# Designing an antibody against a Panacea domain protein

The target is an antitoxin SocA-like Panacea domain-containing protein from Lactobacillaceae, and the sequence used may cover just one domain of it.

Target sequence: MSMMELSKHVLNVGRNCGVTNLQLQKVMYFTLKDYLKDEGESEFIEKLYDKPFETWQYGPVVPDLYYRYSGNGSMTINDEGKYNNKYSIFDKAIKKYLSEDVFELVERSHQEKFWKEHQGENQERDEYTLDDIIGE

The site combines helices and loops. The helices supply Tyr66, Tyr67 and Phe103, among others, while the loops supply Glu54, Trp56, Gln57, Tyr58 and a highly charged stretch from Gln123 to Glu127. The binder is an antibody Fv, made of heavy and light variable domains.

Starting design: VH: EVKLVESGGGLVQPGGSLSLSCAASGFDFDDYTETWVRQPPGKALEWLALINTKFLGDTTEYSASVKGRFTISRDNSQSILYLQMNALRAEDSATYYCTRENELAPQAHYWGQGTTLTVSS VL: DIQMTQSPASLSVSVGETVTITCRATKNIRGALAWYQQKQGRSPQLLVYAASYLADGVPSRFSGSGSGTQFSLRINSLQSEDFGNYYCQHDRSYPKTFGGGTKLEIK

Predicted structure:
Amino acid sequence: MSMMELSKHVLNVGRNCGVTNLQLQKVMYFTLKDYLKDEGESEFIEKLYDKPFETWQYGPVVPDLYYRYSGNGSMTINDEGKYNNKYSIFDKAIKKYLSEDVFELVERSHQEKFWKEHQGENQERDEYTLDDIIGE
Amino acid sequence: EVKLVESGGGLVQPGGSLSLSCAASGFDFDDYTETWVRQPPGKALEWLALINTKFLGDTTEYSASVKGRFTISRDNSQSILYLQMNALRAEDSATYYCTRENELAPQAHYWGQGTTLTVSS
Amino acid sequence: DIQMTQSPASLSVSVGETVTITCRATKNIRGALAWYQQKQGRSPQLLVYAASYLADGVPSRFSGSGSGTQFSLRINSLQSEDFGNYYCQHDRSYPKTFGGGTKLEIK
Repeated sequence: MSMMELSKHVLNVGRNCGVTNLQLQKVMYFTLKDYLKDEGESEFIEKLYDKPFETWQYGPVVPDLYYRYSGNGSMTINDEGKYNNKYSIFDKAIKKYLSEDVFELVERSHQEKFWKEHQGENQERDEYTLDDIIGE
Repeated sequence: EVKLVESGGGLVQPGGSLSLSCAASGFDFDDYTETWVRQPPGKALEWLALINTKFLGDTTEYSASVKGRFTISRDNSQSILYLQMNALRAEDSATYYCTRENELAPQAHYWGQGTTLTVSS
Repeated sequence: DIQMTQSPASLSVSVGETVTITCRATKNIRGALAWYQQKQGRSPQLLVYAASYLADGVPSRFSGSGSGTQFSLRINSLQSEDFGNYYCQHDRSYPKTFGGGTKLEIK
């Protein structure tokens, strides 16, 4: 169970429409947010959340995932990922967020209390806990 | 292909003003953070200023060495980045580069060829 | 402001040797460090980002390492095209300061 594994699952679900690194980060964030608001913090999600999101300029980002899928300016990730049945519970939310405009998702994340409160003067980056993702 | 071309450098007297331009092509210009970096002859690179994406309101940041004297701006309809330089000093003599950052990370992935400013009395 | 100190300032080496250049930050920058190469008369080019990730097209003889306040760039089996200047830069906060540079010369 890991955020890396979930990222590969998301890439596979979206393999036919082209998933950007930015889109991957937002889809994962809002998919987990939906789950947490519906189900709360479970042992499943606590084990999954092994690498936290941080408050980056373009909204929540898991740094290690960003760097893995980055590359010299590439917008579209050239990796088909790997579907894993343990994450199939997320498929509906993943498909929903893959269909949305990624910059609308960025803007939505910017309106969240945690992101706003953790915009330091010097572009500081703070980690989200599961409670911070739930918000409110 | 991402391309950045600086222009407007030249010879200026101390106290003078000059505006540099950077023509950009090959990408959606206002979706990216653009920066100015300079290099005095034979010396190290110096980060000067940036302008953020339209989604962040085109906010700007400056190094202390140029804050108050230099202004970064851009024309998104023409895809041109500007650096207005006022109250020029001899230490402002340098080659000036424009750069574009990656959409998520603040590394300068693309660089122009540079334009040279000489401030001489 | 976070200052970056590179060492050595210059290095004279032969083709085929292994070189290590270091960069030290005055504050913890985690992994927010990039390395650039600048050949004489040319613009800088990104070599390494996030301390250890190679930019596209960069030969595997280059490697970056480090975190926190200390970072290194290693060039294995130096080639003639590797001579020039090398700069580190942090991207942890504004201003995104560069190191003072390392000049790599043929012995």

Every structure and outcome described here is computed, and none is measured. Numbering runs sequentially along each chain. Binder residues are marked heavy or light, and unmarked residues belong to the target. Each variant is compared with the baseline, the best design up to that point.

## Heavy A105L

Problem: What happens when heavy Ala105, in CDR-H3, grows into leucine?

Solution: The substitution is predicted to be very helpful, and it becomes the baseline. Alanine packs against Tyr66 and makes a backbone hydrogen bond to it. Leucine loses that bond but reaches both Tyr66 and Tyr67, while heavy Leu104 leaves Leu22. Covering two aromatic rings with a larger nonpolar side chain probably outweighs the losses.

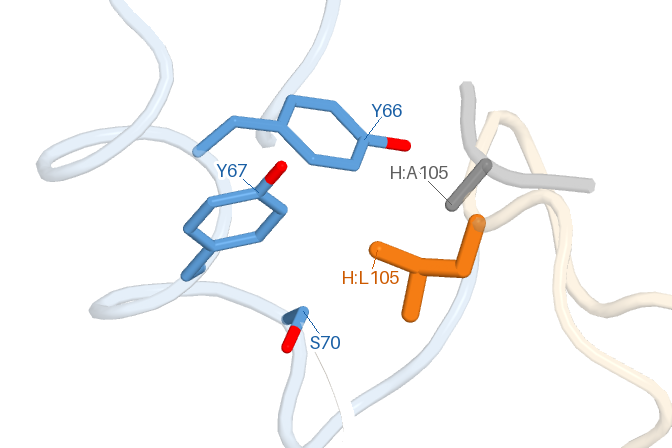
Heavy A105L beside Tyr66, Tyr67 and Ser70, with the old side chain in gray, the new one in orange and target residues in blue. The close-ups each come from a single predicted structure, whose polar contacts are dashed; the text follows the consensus of the predictions, so the two can differ.

## Light Y94K

Problem: How does lysine fare in place of light Tyr94, in CDR-L3?

Solution: It is predicted to be very harmful and is dropped. The tyrosine packs against Asn122 and Gln123, hydrogen bonding to both, to the former through the backbone. With lysine, no reliable binding arrangement emerges. A flexible, charged side chain may suit this neutral patch poorly.

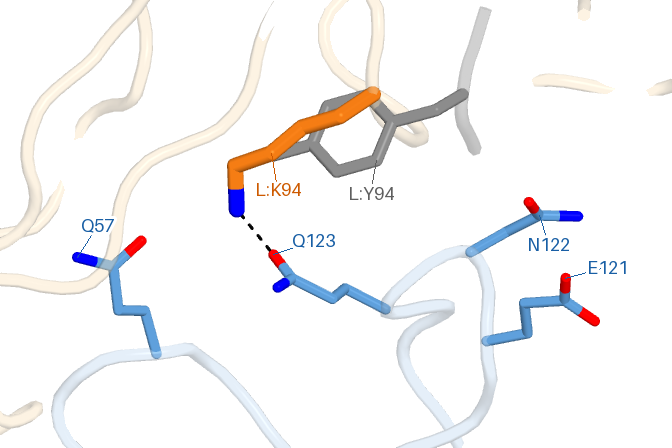
Light Y94K with Gln57, Glu121, Asn122 and Gln123.

## Heavy L56S

Problem: What follows from changing heavy Leu56, in CDR-H2, to serine?

Solution: The prediction is that this is very harmful, so leucine stays. Leucine lies against Gln57 and Tyr58, whereas the serine variant cannot be placed on the target with confidence. Serine is probably too short and polar to cover that surface.

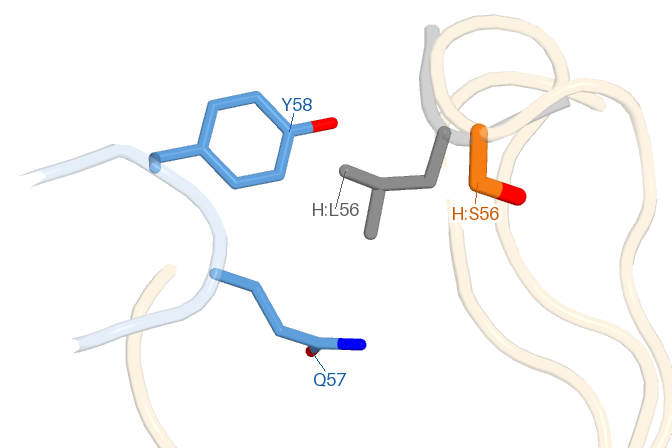
Heavy L56S, laid onto the earlier design's pose, with Gln57 and Tyr58.

## Heavy L105I and light Y49E/Y53F/D56P

Problem: What is the joint effect of heavy L105I in CDR-H3, light Y49E in the framework and light Y53F/D56P in CDR-L2?

Solution: The set is predicted to be very harmful and is discarded. In the baseline, heavy Leu105, light Tyr49 and light Tyr53 all pack against Tyr67, and light Asp56 just grazes Gly71. The variant has no dependable pose. Altering three partners of one ring may be too disruptive, but no single substitution can be blamed.

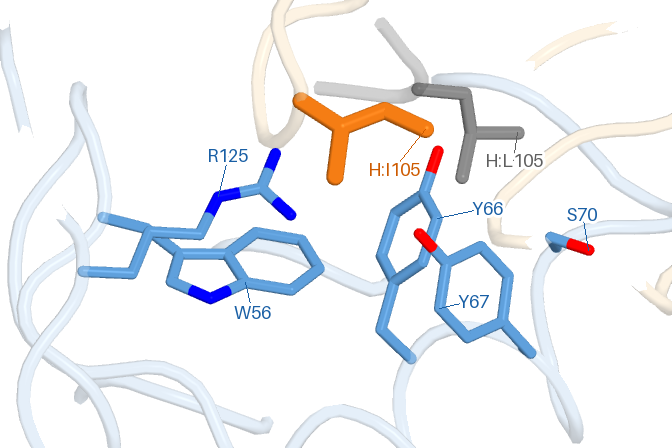
Heavy L105I with Trp56, Tyr66, Tyr67, Ser70 and Arg125.

## Heavy E103F

Problem: Heavy Glu103 sits in CDR-H3. How does phenylalanine compare?

Solution: Phenylalanine is predicted to be helpful and joins the baseline. Glutamate rests against Ser74, with no salt bridge. The ring instead packs against Leu22 and Tyr58 and keeps the backbone hydrogen bond to Tyr66, although light Tyr49 loses its packing on Tyr67. Trading an unpaired charge for hydrophobic contact plausibly explains the gain.

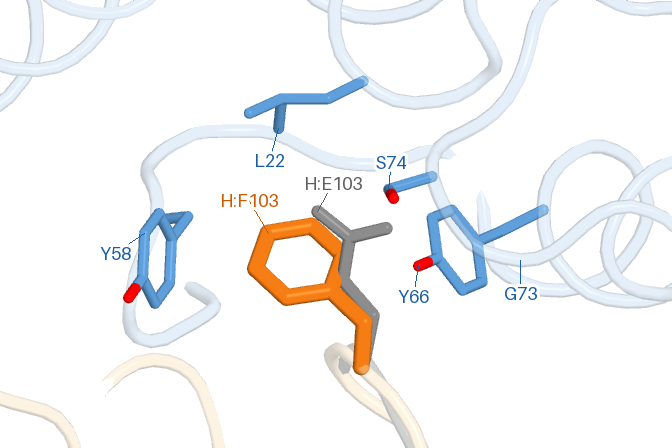
Heavy E103F with Leu22, Tyr58, Tyr66, Gly73 and Ser74.

## Light A32Y

Problem: What does tyrosine do in place of light Ala32, in CDR-L1?

Solution: This substitution is predicted to be helpful and is carried forward. Alanine makes no lasting contact, while tyrosine hydrogen bonds to Glu54 and packs against Arg125. Its long ring and hydroxyl tip seem to let it serve both.

Elsewhere, light Arg92 gains a salt bridge with Glu124 and a backbone hydrogen bond to Arg125, and light Tyr53 bonds to Asp64. Light Tyr94 loses its backbone bond with Asn122.

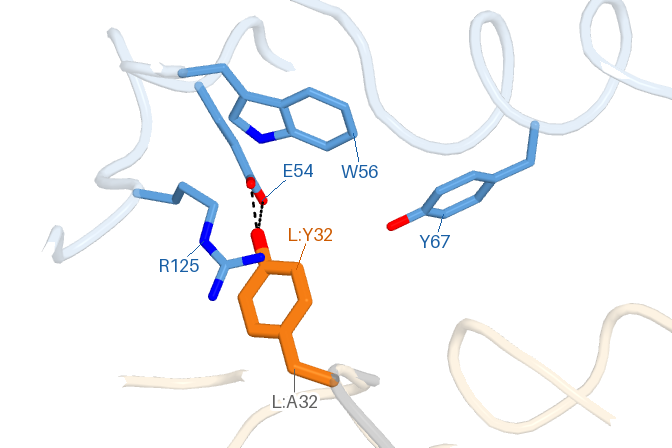
Light A32Y with Glu54, Trp56, Tyr67 and Arg125.

## Light Y53R

Problem: How does the design respond to arginine at light Tyr53, in CDR-L2?

Solution: The change is predicted to be harmless but brings no gain, so the baseline stands. Arginine packs against Tyr67 as tyrosine does. The hydrogen bond to Asp64 disappears, as does one from light Tyr49 to Ser70, suggesting that neither is essential.

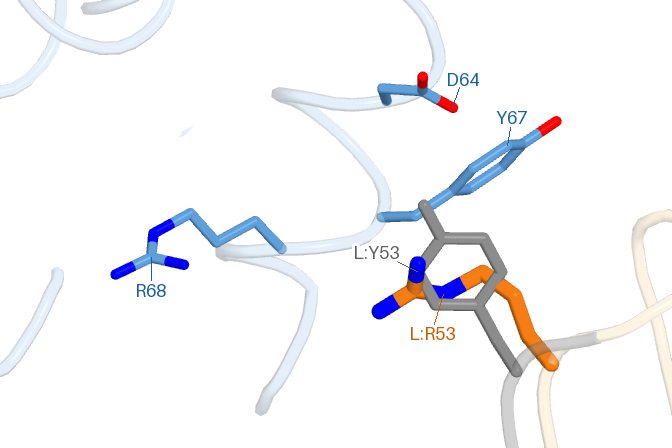
Light Y53R with Asp64, Tyr67 and Arg68.

## Light D56T

Problem: What comes of replacing light Asp56, in CDR-L2, with threonine?

Solution: Threonine is predicted to be harmful and is not kept. Aspartate has no consistent contact, and threonine only brushes Gly71. The larger shift is in CDR-H3, where heavy Phe103 loses Leu22, Tyr58 and its backbone bond to Tyr66, while heavy Leu104 picks up Leu22, Met75 and a backbone bond to Tyr66. The local contacts do not explain this result.

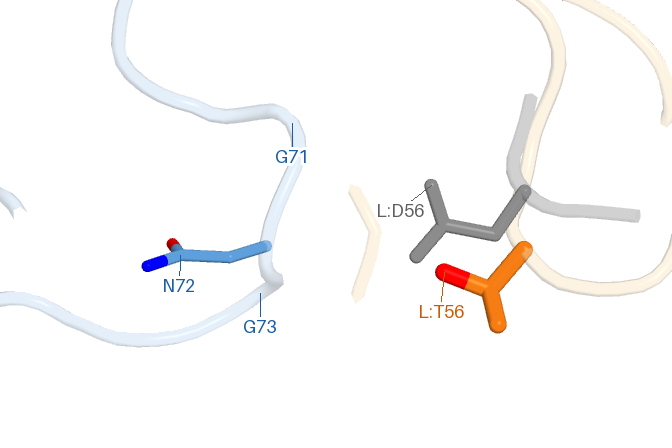
Light D56T with Gly71, Asn72 and Gly73.

## Heavy L104R/Q107P and light Y53R/Y94L

Problem: What happens when heavy L104R/Q107P in CDR-H3 accompanies light Y53R in CDR-L2 and light Y94L in CDR-L3?

Solution: Together they are predicted to be helpful, and all four enter the baseline. Heavy Leu104 packs against Trp56, Tyr58 and Tyr66, whereas arginine lies against Tyr58 and the target's Phe103. Heavy position 107 makes no steady contact in either form. Light Arg53 again keeps Tyr67 and loses Asp64. Light Leu94 retains the packing on Gln123 and adds packing and backbone hydrogen bonds with Asn122.

Heavy Leu105 now reaches Trp56, and light Arg30 reaches Glu127. Heavy Phe103 gives up Leu22, Tyr58 and Tyr66 and gains Gly73. This variant alone cannot show which substitution deserves credit.

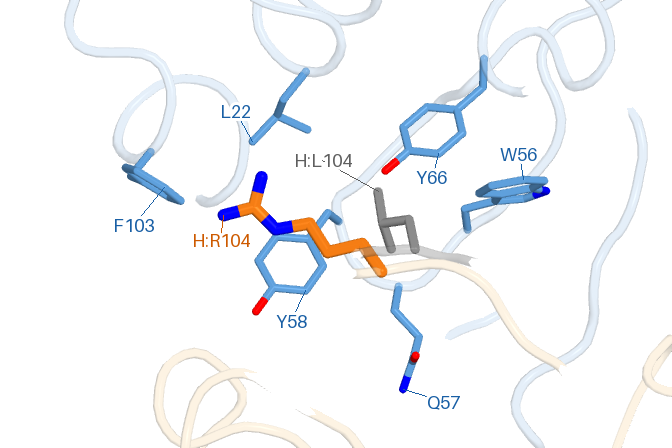
Heavy L104R with Leu22, Trp56, Gln57, Tyr58, Tyr66 and the target's Phe103.

## Light L94Y

Problem: What if light Leu94 alone returns to tyrosine?

Solution: The reversal is predicted to be very harmful, and leucine remains. Tyrosine keeps Gln123 and hydrogen bonds to Gln57, but loses the contacts with Asn122. Light Lys96 ends up near the like-charged Arg125, and heavy Leu105 leaves Trp56. This isolates leucine as important in the current baseline, perhaps because its smaller size lets the loop settle against Asn122.

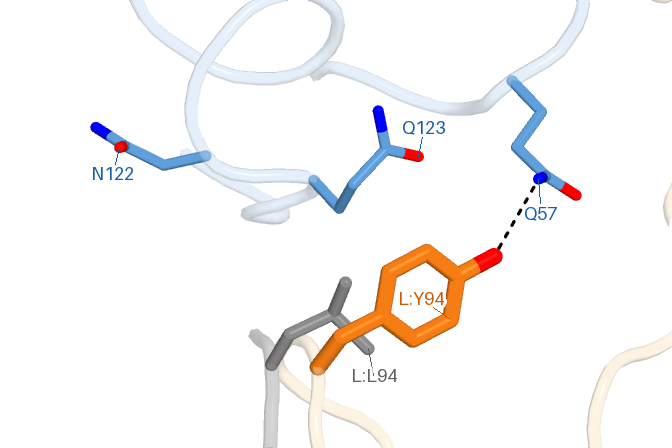
Light L94Y with Gln57, Asn122 and Gln123.

## Light Y32L

Problem: How does leucine perform at light Tyr32, in CDR-L1?

Solution: It is predicted to be harmful, so tyrosine is retained. Tyrosine now packs against Glu54, Trp56 and Arg125 and hydrogen bonds to the first two. Leucine keeps only Arg125, and heavy Leu105 loses Trp56. Light Arg30 gains a salt bridge with Asp126 and light Tyr49 packs against Tyr67, but these apparently cannot make up for the missing ring and hydroxyl.

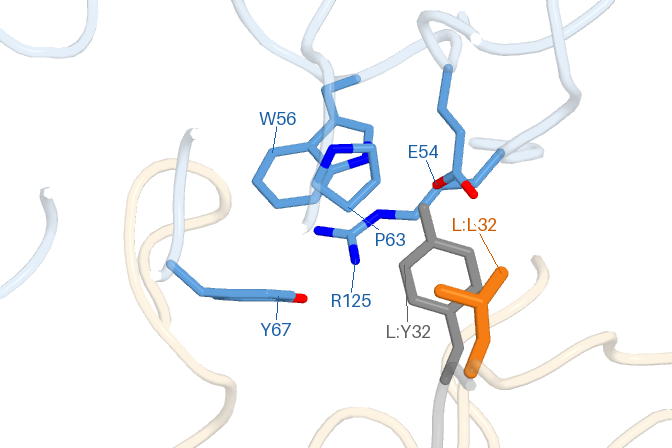
Light Y32L with Glu54, Trp56, Pro63, Tyr67 and Arg125.

## Heavy N52S/F55Y/R104P and light Y32K

Problem: What results from combining heavy N52S/F55Y in CDR-H2, heavy R104P in CDR-H3 and light Y32K in CDR-L1?

Solution: This combination is predicted to be very harmful and is set aside. In the baseline, heavy Asn52 hydrogen bonds to Gln57, and heavy Phe55 packs against the target's Tyr58, Phe103, Val106 and Glu107. Heavy Arg104 shares the first two of those partners, and light Tyr32 spans Glu54, Trp56 and Arg125. The variant yields no convincing complex, and with three loops altered the cause cannot be singled out.

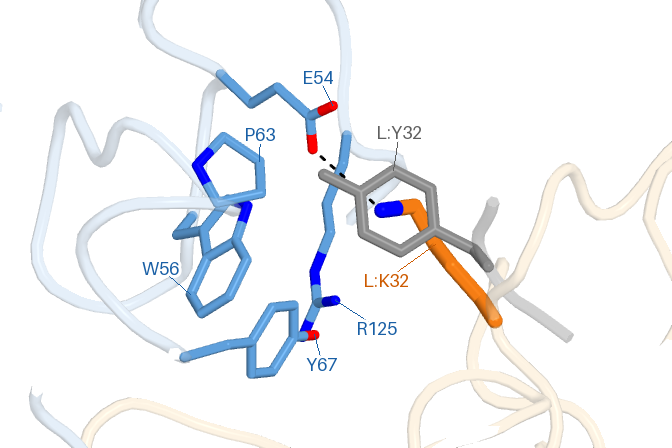
Light Y32K with Glu54, Trp56, Pro63, Tyr67 and Arg125.

## Heavy L56M

Problem: How does methionine compare with heavy Leu56, in CDR-H2?

Solution: The swap is predicted to be harmless, with no advantage, and the baseline is unchanged. Methionine preserves the packing on Gln57 and Tyr58 and also reaches His110. Taken with the serine variant, this suggests that nonpolar bulk matters more here than exact shape.

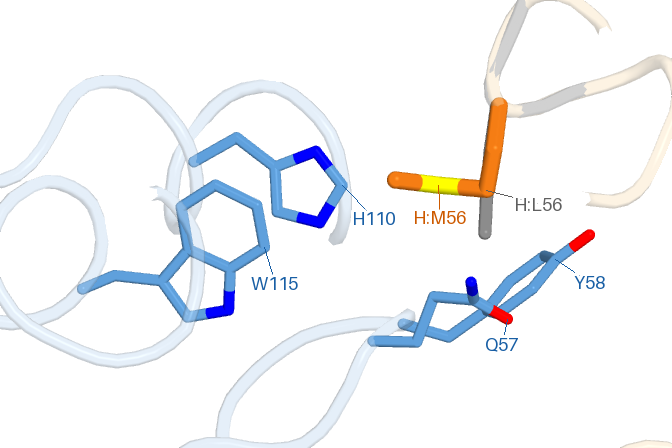
Heavy L56M with Gln57, Tyr58, His110 and Trp115.

## Light L94G

Problem: What happens when light Leu94, in CDR-L3, becomes glycine?

Solution: Glycine is predicted to be very harmful and is not adopted. Leucine's packing and backbone bonds dwindle to a faint touch on Asn122. Heavy Leu105 also loses Trp56, and light Arg92 loses its backbone pairing with Arg125. Even backbone bonds seem to need a side chain that holds the loop in place.

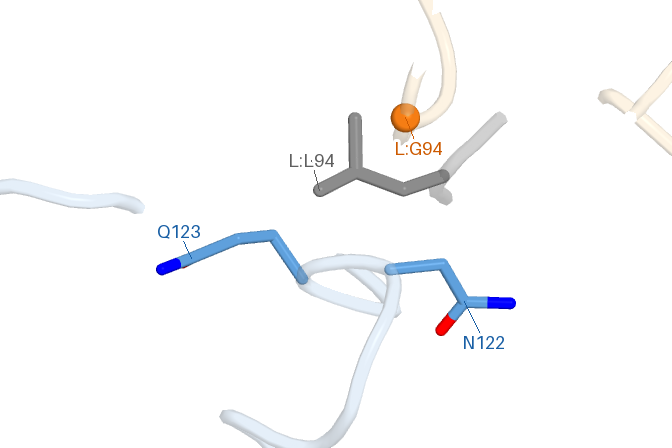
Light L94G with Asn122 and Gln123.

## Light Y32D

Problem: What is the effect of aspartate at light Tyr32, in CDR-L1?

Solution: It is predicted to be very harmful, leaving tyrosine in place. Aspartate forms a salt bridge with Arg125 but abandons Glu54 and Trp56. Light Arg92 loses its backbone pairing with Arg125 and its salt bridge with Asp126, and sits close to Arg125's positive charge. Light Leu94 also loses a bond to Asn122. The new salt bridge, even with light Tyr49 regaining Tyr67 and Ser70, appears to be worth less than the network it displaces.

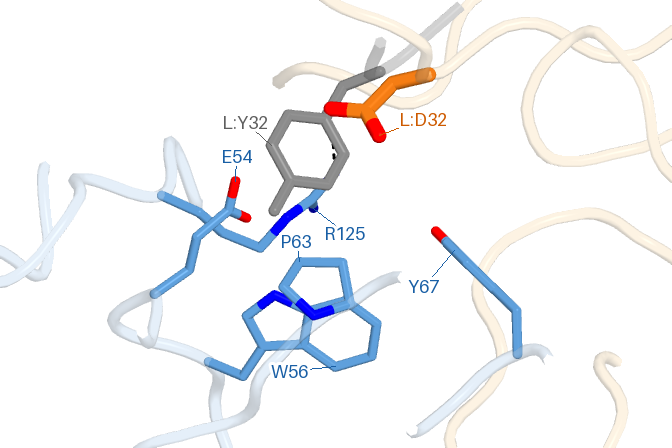
Light Y32D with Glu54, Trp56, Pro63, Tyr67 and Arg125.

## The resulting design

The best design carries heavy E103F/L104R/A105L/Q107P and light A32Y/Y53R/Y94L. It is predicted to be far better than the start, with a confidently modelled interface.

Final design: VH: EVKLVESGGGLVQPGGSLSLSCAASGFDFDDYTETWVRQPPGKALEWLALINTKFLGDTTEYSASVKGRFTISRDNSQSILYLQMNALRAEDSATYYCTRENFRLPPAHYWGQGTTLTVSS VL: DIQMTQSPASLSVSVGETVTITCRATKNIRGYLAWYQQKQGRSPQLLVYAASRLADGVPSRFSGSGSGTQFSLRINSLQSEDFGNYYCQHDRSLPKTFGGGTKLEIK

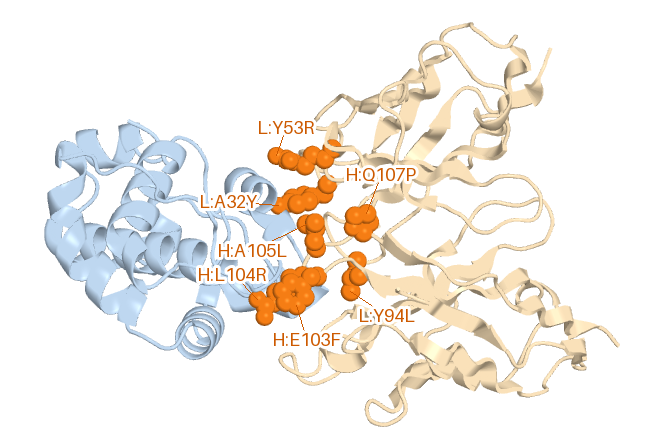
The whole final complex, with the target in pale blue, the binder in pale orange and side chains that differ from the start as orange spheres.

## What this target wants

The predictions favor nonpolar cover for the target's aromatic residues: leucine at heavy 105 against Trp56, Tyr66 and Tyr67, and leucine or methionine at heavy 56 against Gln57 and Tyr58. Phenylalanine is preferred to glutamate at heavy 103, though its partners shift. Heavy Phe55 and heavy Arg104 both meet the target's Tyr58 and Phe103, but neither is tested alone.

In the light chain, the predictions favor tyrosine at 32, linking Glu54, Trp56 and Arg125, and leucine at 94, against Asn122 and Gln123. Light Arg30 and light Arg92, never varied, pair with the acidic loop residues. Light 53 accepts tyrosine or arginine.

The predictions argue against serine at heavy 56, threonine at light 56, alanine, leucine or aspartate at light 32, and lysine, glycine or a return to tyrosine at light 94. They also caution against trading a side chain that supports several contacts for a single salt bridge.